# Nanobody substitutions against an RNA-binding S4 domain-containing protein

The target was an RNA-binding S4 domain-containing protein from Alphaproteobacteria.

Target sequence: MTGEAQRIDKWLFFARIVKSRSLAQKLAVSGAVRVNREKIASASRLVRPGDVLTLAMPREIRVLRILDAGERRGPAPEARQLYEDLGTPSAAPDGGEGA

Starting nanobody, numbered sequentially along its chain: QVQLVESGGGLVQAGGSLRLSCAASGLTFSITQVAWFRRAPGKEREFVAAISWRTGSTYYADSVKGRFTISRDHAKNTVSLQMNSLRPEDTAVYYCAAHVLVRPGGGGPPRLKKYWGQGTRVTVSA

The two are predicted to dock like this:
Amino acid sequence: MTGEAQRIDKWLFFARIVKSRSLAQKLAVSGAVRVNREKIASASRLVRPGDVLTLAMPREIRVLRILDAGERRGPAPEARQLYEDLGTPSAAPDGGEGA
Amino acid sequence: QVQLVESGGGLVQAGGSLRLSCAASGLTFSITQVAWFRRAPGKEREFVAAISWRTGSTYYADSVKGRFTISRDHAKNTVSLQMNSLRPEDTAVYYCAAHVLVRPGGGGPPRLKKYWGQGTRVTVSA
């Protein structure tokens, strides 16, 4: 069926998108995160494999597809298996997709 | 339904090499990422290596970096793991896993499903 749901703050931390769970919570409540194009305001928002995150990071905008829930904050190569980077959405989406 | 079949396992002496293969088959599907995991007796399954199907970017666990190489073949829908300089601690059952994007009926957002192969045994003797 669908994959395991996970709180966005845990997922961001396990995927090494941010350095701490606290920063993940701050990012999630700040309005910097969209899940499937919907802006969210809660650190406890559940995300699932297949969801697309748009993250307005201080130096860049990142668009990621969630591949799996994390079980721990592992080394960087392990963490990279939790998502697929979808490229540079705001500058020049050469794949034919808008956002 | 997607099926993954591993092959290439076996018995090899330390210092030797093996090449594992993971073949994907089934109905129309879009692979996003393929990874290899391994489970040694009495231990939890651990990440070994992964490759992005779309970009070819690779990721390796520190314990195998420099010794193992993951690669993909789009035409054959296969992923391979070349394992060089094998050590007894590499002994495990190796599983491939694939994340597959499935288009739901009715135009909803794509759903991601994860599939596992049945595993192939690798034994490295001292």
């Amino acid at each position: 069926m669908t994959g395991e749901a996970q709180r966005i703050d845990k997922w961001l931390f396990f995927a090494r998108i941010v350095k701490s769970r606290s920063l993940a919570q701050k990012l999630a409540v700040s309005g910097a995160v969209r899940v499937n194009r919907e802006k969210i305001a809660s650190a406890s928002r559940l995300v699932r494999p297949g969801d697309v995150l748009t993250l307005a990071m201080p130096r860049e905008i990142r668009v990621l597809r969630i591949l799996d829930a994390g079980e721990r904050r592992g080394p960087a190569p392990e963490a990279r298996q939790l998502y697929e980077d979808l490229g540079t959405p705001s500058a020049a989406p050469d794949g034919g997709e808008g956002a | 339904q997607v099926q993954l079949v591993e092959s290439g396992g076996g018995l090899v002496q330390a210092g030797g090499s093996l090449r594992l293969s993971c073949a994907a088959s089934g109905l129309t599907f879009s692979i996003t990422q393929v990874a290899w995991f391994r489970r040694a007796p009495g231990k939890e399954r651990e990440f070994v290596a992964a490759i992005s199907w779309r970009t070819g970017s690779t990721y390796y666990a520190d314990s195998v970096k420099g010794r193992f190489t993951i690669s993909r073949d789009h035409a054959k829908n296969t992923v391979s793991l070349q394992m060089n300089s094998l050590r007894p601690e590499d002994t495990a059952v190796y599983y491939c896993a694939a994340h597959v994007l499935v288009r739901p009926g009715g135009g909803g957002p794509p759903r991601l499903k994860k599939y596992w192969g049945q595993g192939t045994r690798v034994t490295v003797s001292a």

All structures and binding effects described here were predicted by computation, and none was measured.

## Design 1: p.Ala35Gln/p.Lys114Tyr

Combining p.Ala35Gln in CDR1 with p.Lys114Tyr in CDR3 was predicted to be strongly deleterious relative to the starting nanobody, the first baseline. Binder Ala35 had only grazed target Gln81, while binder Lys114 had formed a salt bridge with target Asp68. The variant could not be placed reliably. Losing the charge pair may have mattered, but neither substitution was tested alone.

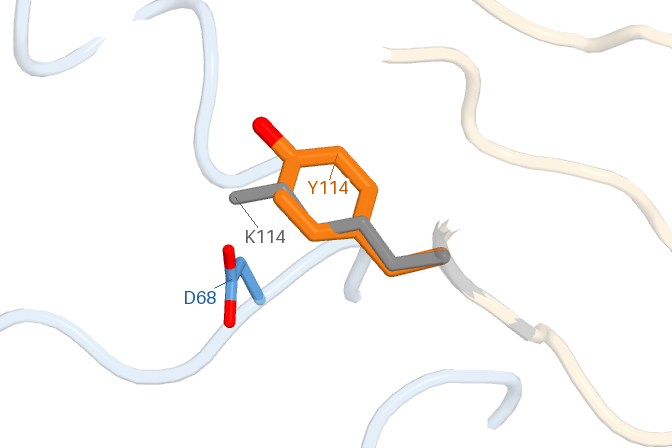
The p.Lys114Tyr site near target Asp68, with the variant overlaid on the baseline pose, the old side chain gray, the new one orange and the target blue. In every panel, a dashed line is a polar contact in that particular model; the text counts only contacts that most of the models share.

## Design 2: p.Tyr59Met

The CDR2 substitution p.Tyr59Met was inferior by the score. Tyrosine had rested against target Arg80 and hydrogen-bonded to it, whereas methionine yielded no dependable binding geometry. A flexible chain was plausibly a poor replacement for a flat ring beside arginine.

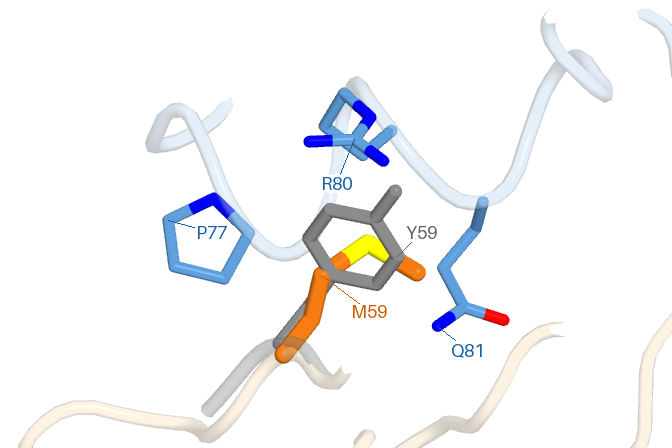
The p.Tyr59Met site with target Pro77, Arg80 and Gln81.

## Design 3: p.Lys113Met

In CDR3, p.Lys113Met was predicted to be neutral and was not kept. Neither side chain touched the target consistently, which probably explained the indifference. A new hydrogen bond from binder Arg54 to the backbone of target Leu86 brought no evident advantage.

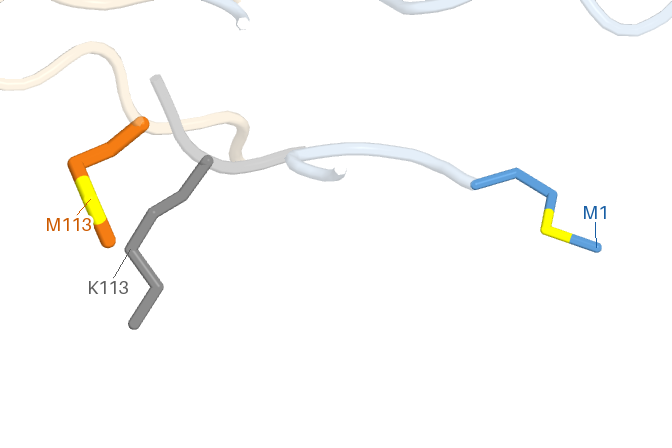
The p.Lys113Met site with target Met1.

## Design 4: p.Leu112Lys

One residue earlier, p.Leu112Lys was far inferior by the score. Leucine had lain against target Pro49 and Leu67, but with lysine the nanobody's placement became uncertain. A long, charged side chain appeared ill suited to this nonpolar patch.

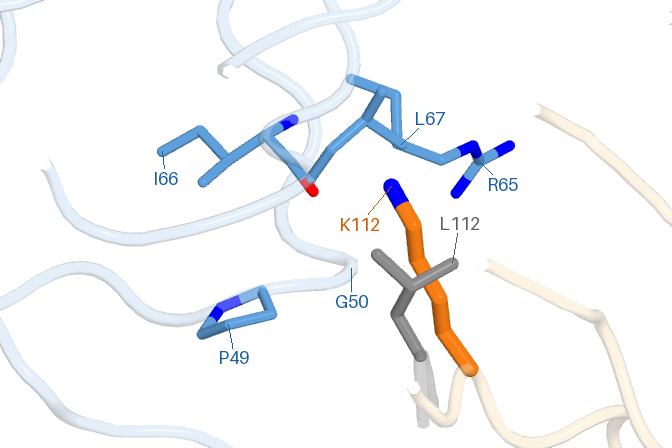
The p.Leu112Lys variant overlaid on the baseline pose, near target Pro49 and Leu67.

## Design 5: p.His99Asn/p.Lys113Ser

The CDR3 pair p.His99Asn/p.Lys113Ser was predicted to be highly deleterious. Binder His99 had contacted target Leu67 and hydrogen-bonded to its backbone, while binder Lys113 had lacked a regular partner. No trustworthy complex emerged, so the cause could not be traced to either substitution.

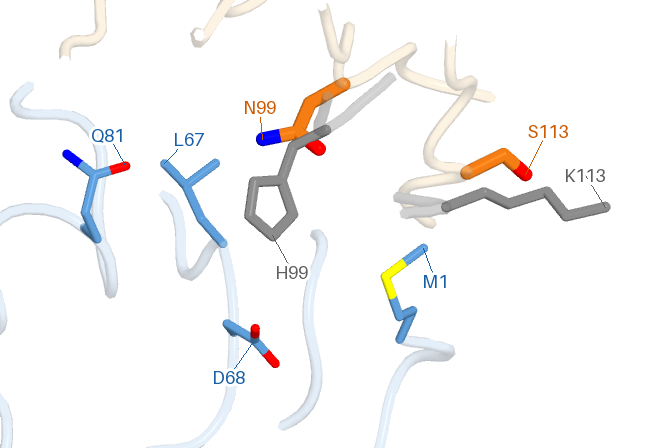
The p.His99Asn/p.Lys113Ser sites with target Met1, Leu67, Asp68 and Gln81.

## Design 6: p.Leu112Ser

With p.Leu112Ser in CDR3, the design was far superior by the score and became the baseline. Serine preserved leucine's contacts with target Pro49 and Leu67, while adding a main-chain hydrogen bond with Pro49 and a hydrogen bond to the Leu67 backbone. The smaller side chain probably let the loop approach closely enough for the backbones to pair.

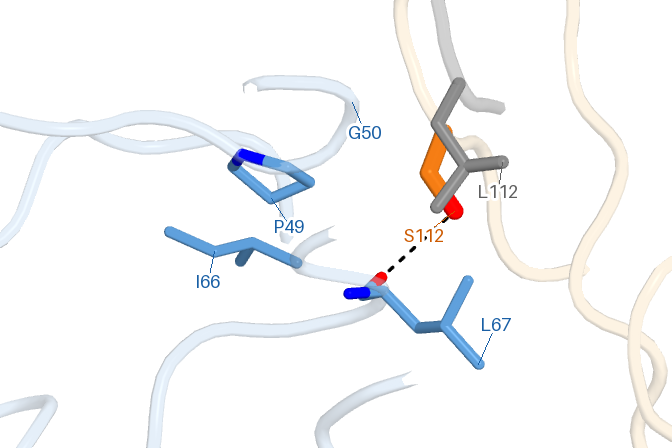
The p.Leu112Ser site with target Pro49, Gly50, Ile66 and Leu67.

## Design 7: p.Ser112His

At the same position, p.Ser112His was predicted to be strongly deleterious. Histidine touched target Pro49, Gly50 and Arg65 but made neither of serine's hydrogen bonds. The nanobody shifted, separating its Leu101 from target Arg65 and its Arg111 from target Arg48. The ring seemed too bulky for a close approach.

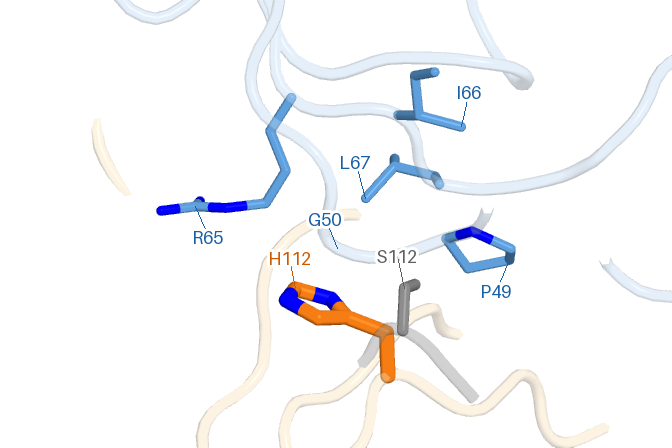
The p.Ser112His site with target Pro49, Gly50, Arg65 and Leu67.

## Design 8: p.Gln33Phe/p.Ser52Tyr

Introducing p.Gln33Phe in CDR1 and p.Ser52Tyr in CDR2 left the design inferior by the score. Phenylalanine kept glutamine's contacts with target Leu67 and Gln81 and also reached Arg80. Where serine had merely brushed target Glu84, tyrosine met target Arg80, Tyr83 and Glu84, hydrogen-bonding to the backbones of the first two. Although binder Phe47 lost touch with target Gln81, the mostly richer contacts did not explain the decline.

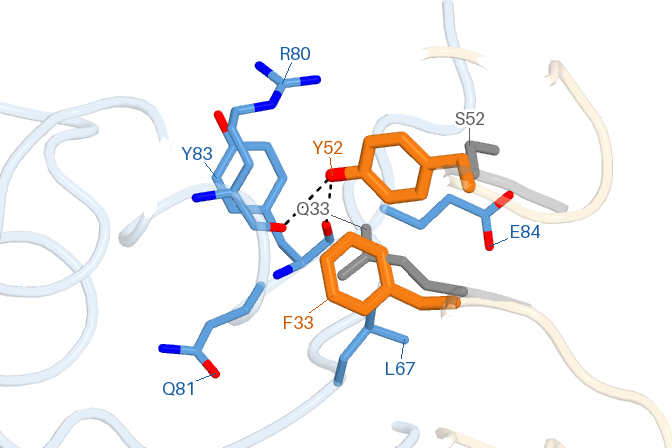
The p.Gln33Phe/p.Ser52Tyr sites with target Leu67, Arg80, Gln81, Tyr83 and Glu84.

## Design 9: p.Arg54Tyr

The CDR2 substitution p.Arg54Tyr was comparable to the baseline by the score and was set aside. Arginine had made a salt bridge with target Glu84 and a hydrogen bond to the target's Asp85 backbone; tyrosine found no lasting partner. Binder Gln33 may have compensated through new hydrogen bonds to target Glu84 and the backbones of target Arg80 and Tyr83.

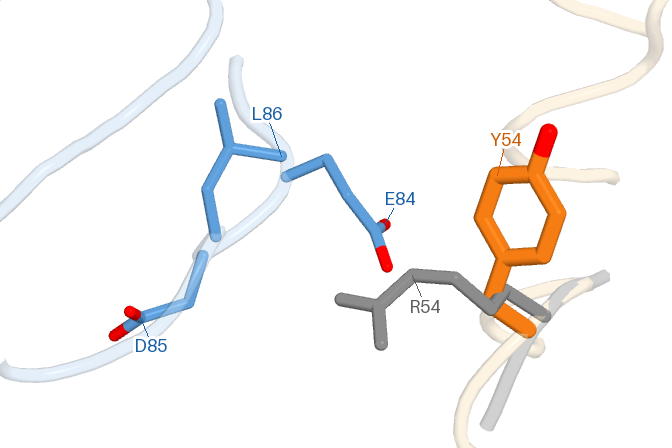
The p.Arg54Tyr site with target Glu84, Asp85 and Leu86.

## Design 10: p.Thr32Ile/p.His99Asn

Together, p.Thr32Ile in CDR1 and p.His99Asn in CDR3 were predicted to be beneficial, and both joined Ser112 in the baseline. Isoleucine settled against target Leu67 and Glu84, which threonine had scarcely reached. Histidine had contacted target Leu67 and Asp68; asparagine kept the former contact and hydrogen-bonded to the latter.

Elsewhere, binder Gln33 gained a hydrogen bond to the target's Gln81 backbone and binder Lys114 packed against target Asp68, although binder Ser112 lost its bond to the target's Leu67 backbone. Added nonpolar surface and a well-placed amide could each have helped, but their contributions were not separated. Asn99 had also appeared in design 5, so the accompanying residues evidently mattered.

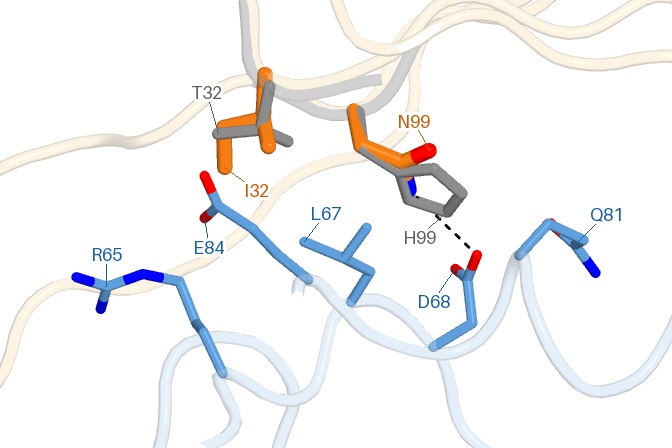
The p.Thr32Ile/p.His99Asn sites with target Leu67, Asp68, Gln81 and Glu84.

## Design 11: p.Ser112Arg

By the score, p.Ser112Arg in CDR3 was greatly inferior. Serine had fitted against target Pro49 and Leu67, pairing backbones with Pro49, whereas arginine gave no reliable arrangement. As with lysine and histidine, excess size was a likely cause.

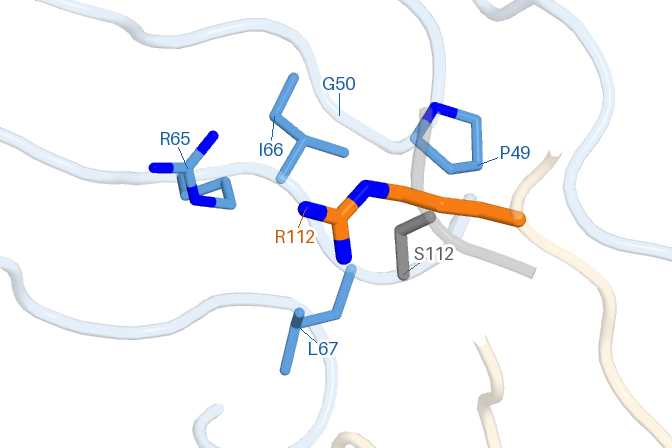
The p.Ser112Arg site with target Pro49, Gly50, Arg65 and Leu67.

## Design 12: p.Asn99Gln

Lengthening a CDR3 amide through p.Asn99Gln was predicted to be deleterious. Contact with target Leu67 survived, but target Asp68 lost both the hydrogen bond from this position and its packing with binder Lys114. Binder Gln33 also switched its hydrogen bond from the backbone to the side chain of target Gln81. One extra methylene probably misaligned the amide at position 99.

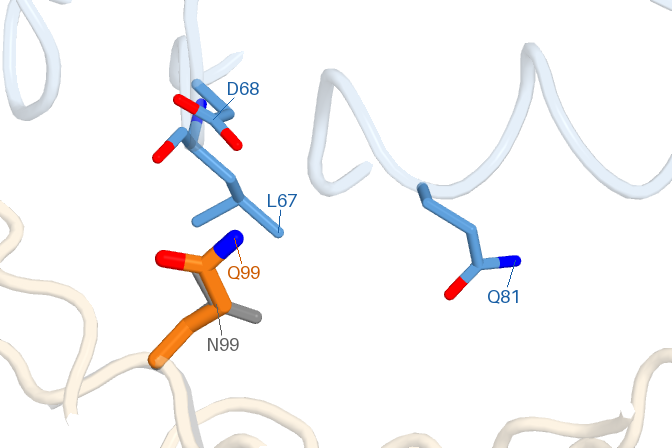
The p.Asn99Gln site with target Leu67, Asp68 and Gln81.

## Design 13: p.Arg54Lys

The prediction for p.Arg54Lys in CDR2 was neutral, leaving the baseline unchanged. Despite its positive charge, lysine did not maintain arginine's salt bridge with target Glu84, while binder Lys114 gained contact with target Thr2. The bridge again appeared dispensable.

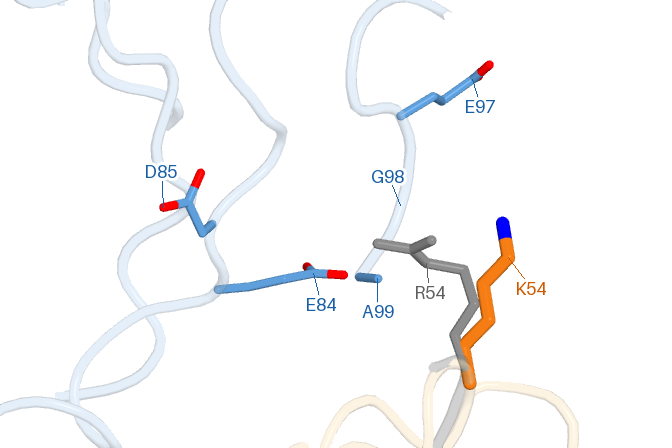
The p.Arg54Lys site with target residues including Glu84 and Asp85.

## Design 14: p.Gln33Val

In CDR1, p.Gln33Val was predicted to be severely deleterious. Glutamine had touched target Leu67 and Gln81 and hydrogen-bonded to the latter's backbone. With valine, no convincing complex was obtained, perhaps because the short, branched side chain offered neither the reach nor the amide.

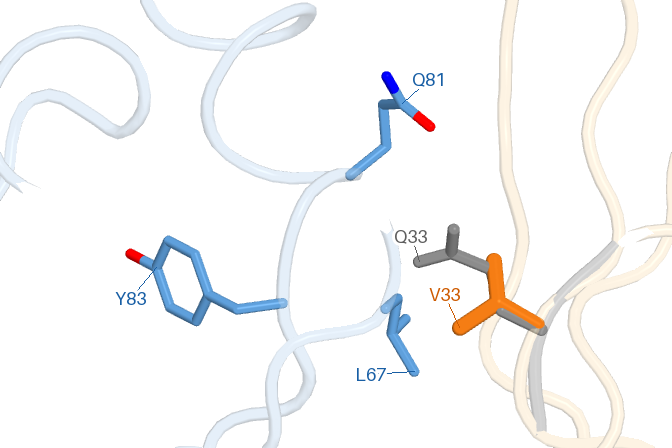
The p.Gln33Val variant overlaid on the baseline pose, near target Leu67, Gln81 and Tyr83.

## Design 15: p.Gln33Met/p.Asn99Ile

Replacing amides in CDR1 and CDR3 through p.Gln33Met/p.Asn99Ile was far inferior by the score. Both new residues touched target Leu67, but the hydrogen bonds to target Gln81 and Asp68 disappeared. The nanobody moved: its Arg111 and Ser112 lost their bonds to target Pro49, and its Lys114 stopped packing against target Asp68. Nonpolar contact apparently could not replace the directional bonds, though neither substitution could be blamed individually.

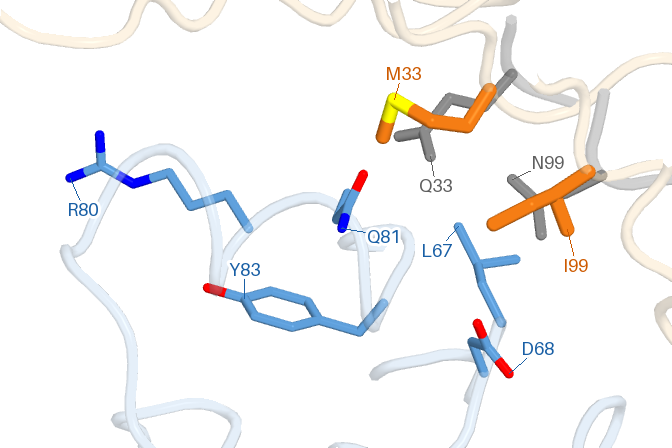
The p.Gln33Met/p.Asn99Ile sites with target Leu67, Asp68 and Gln81.

## Design 16: p.Ile32Leu/p.Ser112Val

Pairing p.Ile32Leu in CDR1 with p.Ser112Val in CDR3 was predicted to be neutral, and neither was retained. Leucine kept contact with target Leu67 but not Glu84. Valine preserved serine's contacts, including the main-chain bond with target Pro49, and added target Gly50. Binder Gln33 and Arg111 lost hydrogen bonds to the target backbone, and binder Lys114 its packing with target Asp68, without evident net cost. Small size thus seemed more important than a hydroxyl at position 112.

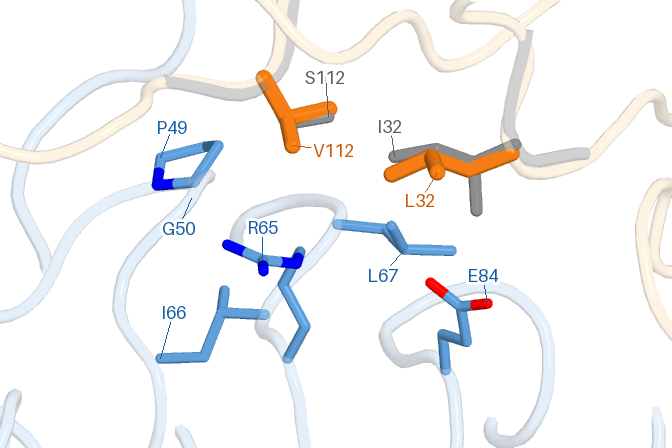
The p.Ile32Leu/p.Ser112Val sites with target Pro49, Gly50, Leu67 and Glu84.

## Design 17: p.Tyr59His

By the score, p.Tyr59His in CDR2 was about level with the baseline, which stayed in place. Histidine still lay against target Arg80 but lacked tyrosine's hydrogen bond. Alongside the methionine result, this suggested that the ring mattered more than the bond.

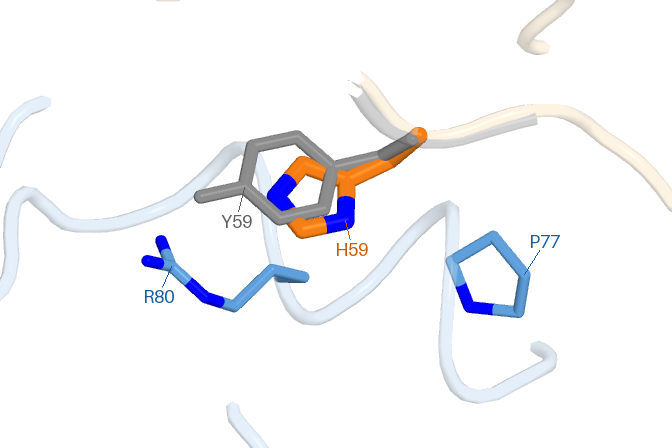
The p.Tyr59His site with target Pro77 and Arg80.

## Design 18: p.Arg54Lys/p.Tyr59Trp

The CDR2 combination p.Arg54Lys/p.Tyr59Trp was predicted to be neutral and was not adopted. Lysine again gave up the salt bridge with target Glu84. Tryptophan lost the hydrogen bond to target Arg80 but spread across target Pro77, Arg80 and Gln81. Since p.Arg54Lys alone had changed little, position 59 appeared to accept a larger ring too.

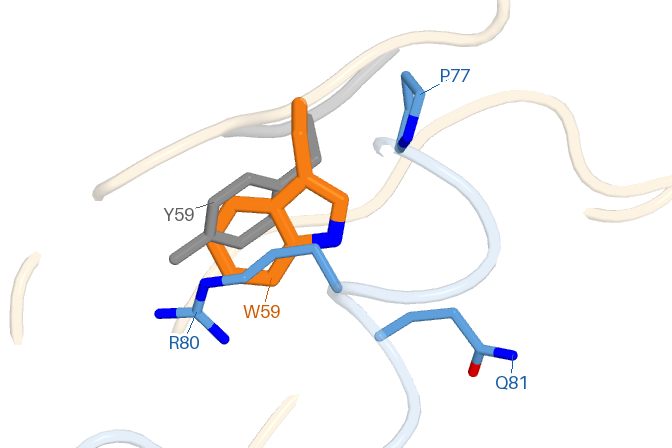
The p.Tyr59Trp site with target Pro77, Arg80 and Gln81.

## The resulting design and the target's preferences

Design 10, carrying p.Thr32Ile/p.His99Asn/p.Leu112Ser, was the best overall. It was far superior to the starting nanobody by the score, and its interface was modelled with confidence.

Final sequence: QVQLVESGGGLVQAGGSLRLSCAASGLTFSIIQVAWFRRAPGKEREFVAAISWRTGSTYYADSVKGRFTISRDHAKNTVSLQMNSLRPEDTAVYYCAANVLVRPGGGGPPRSKKYWGQGTRVTVSA

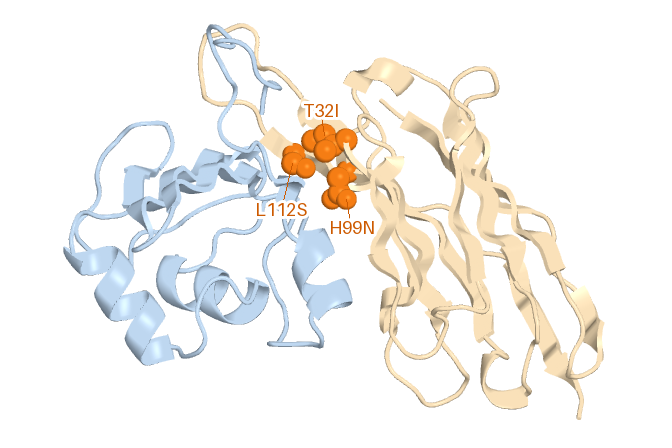
The whole final complex, with the target pale blue, the binder pale orange and side chains differing from the start as orange spheres.

The predictions favored a binder that surrounded target Leu67 with Ile32, Gln33, Asn99 and Ser112, the last three also hydrogen-bonding to target Gln81, Asp68 and Pro49, respectively. They preferred a small residue at binder position 112, glutamine at 33, asparagine over glutamine at 99 alongside a nonpolar residue at 32, and an aromatic ring at 59 against target Arg80.

Around this core, binder Phe47 covered target Pro77, Glu78 and Gln81, and binder Leu101 met target Arg65. Binder Arg45, Arg111 and Lys114 formed salt bridges with target Glu71, Asp51 and Asp68, respectively, though none of these supporting residues was varied alone. Binder positions 54 and 113 tolerated the single substitutions tried.

The predictions argued against bulky or positively charged residues at binder position 112, methionine at 59, and trading the amide at 33, alone or together with that at 99, for a nonpolar side chain.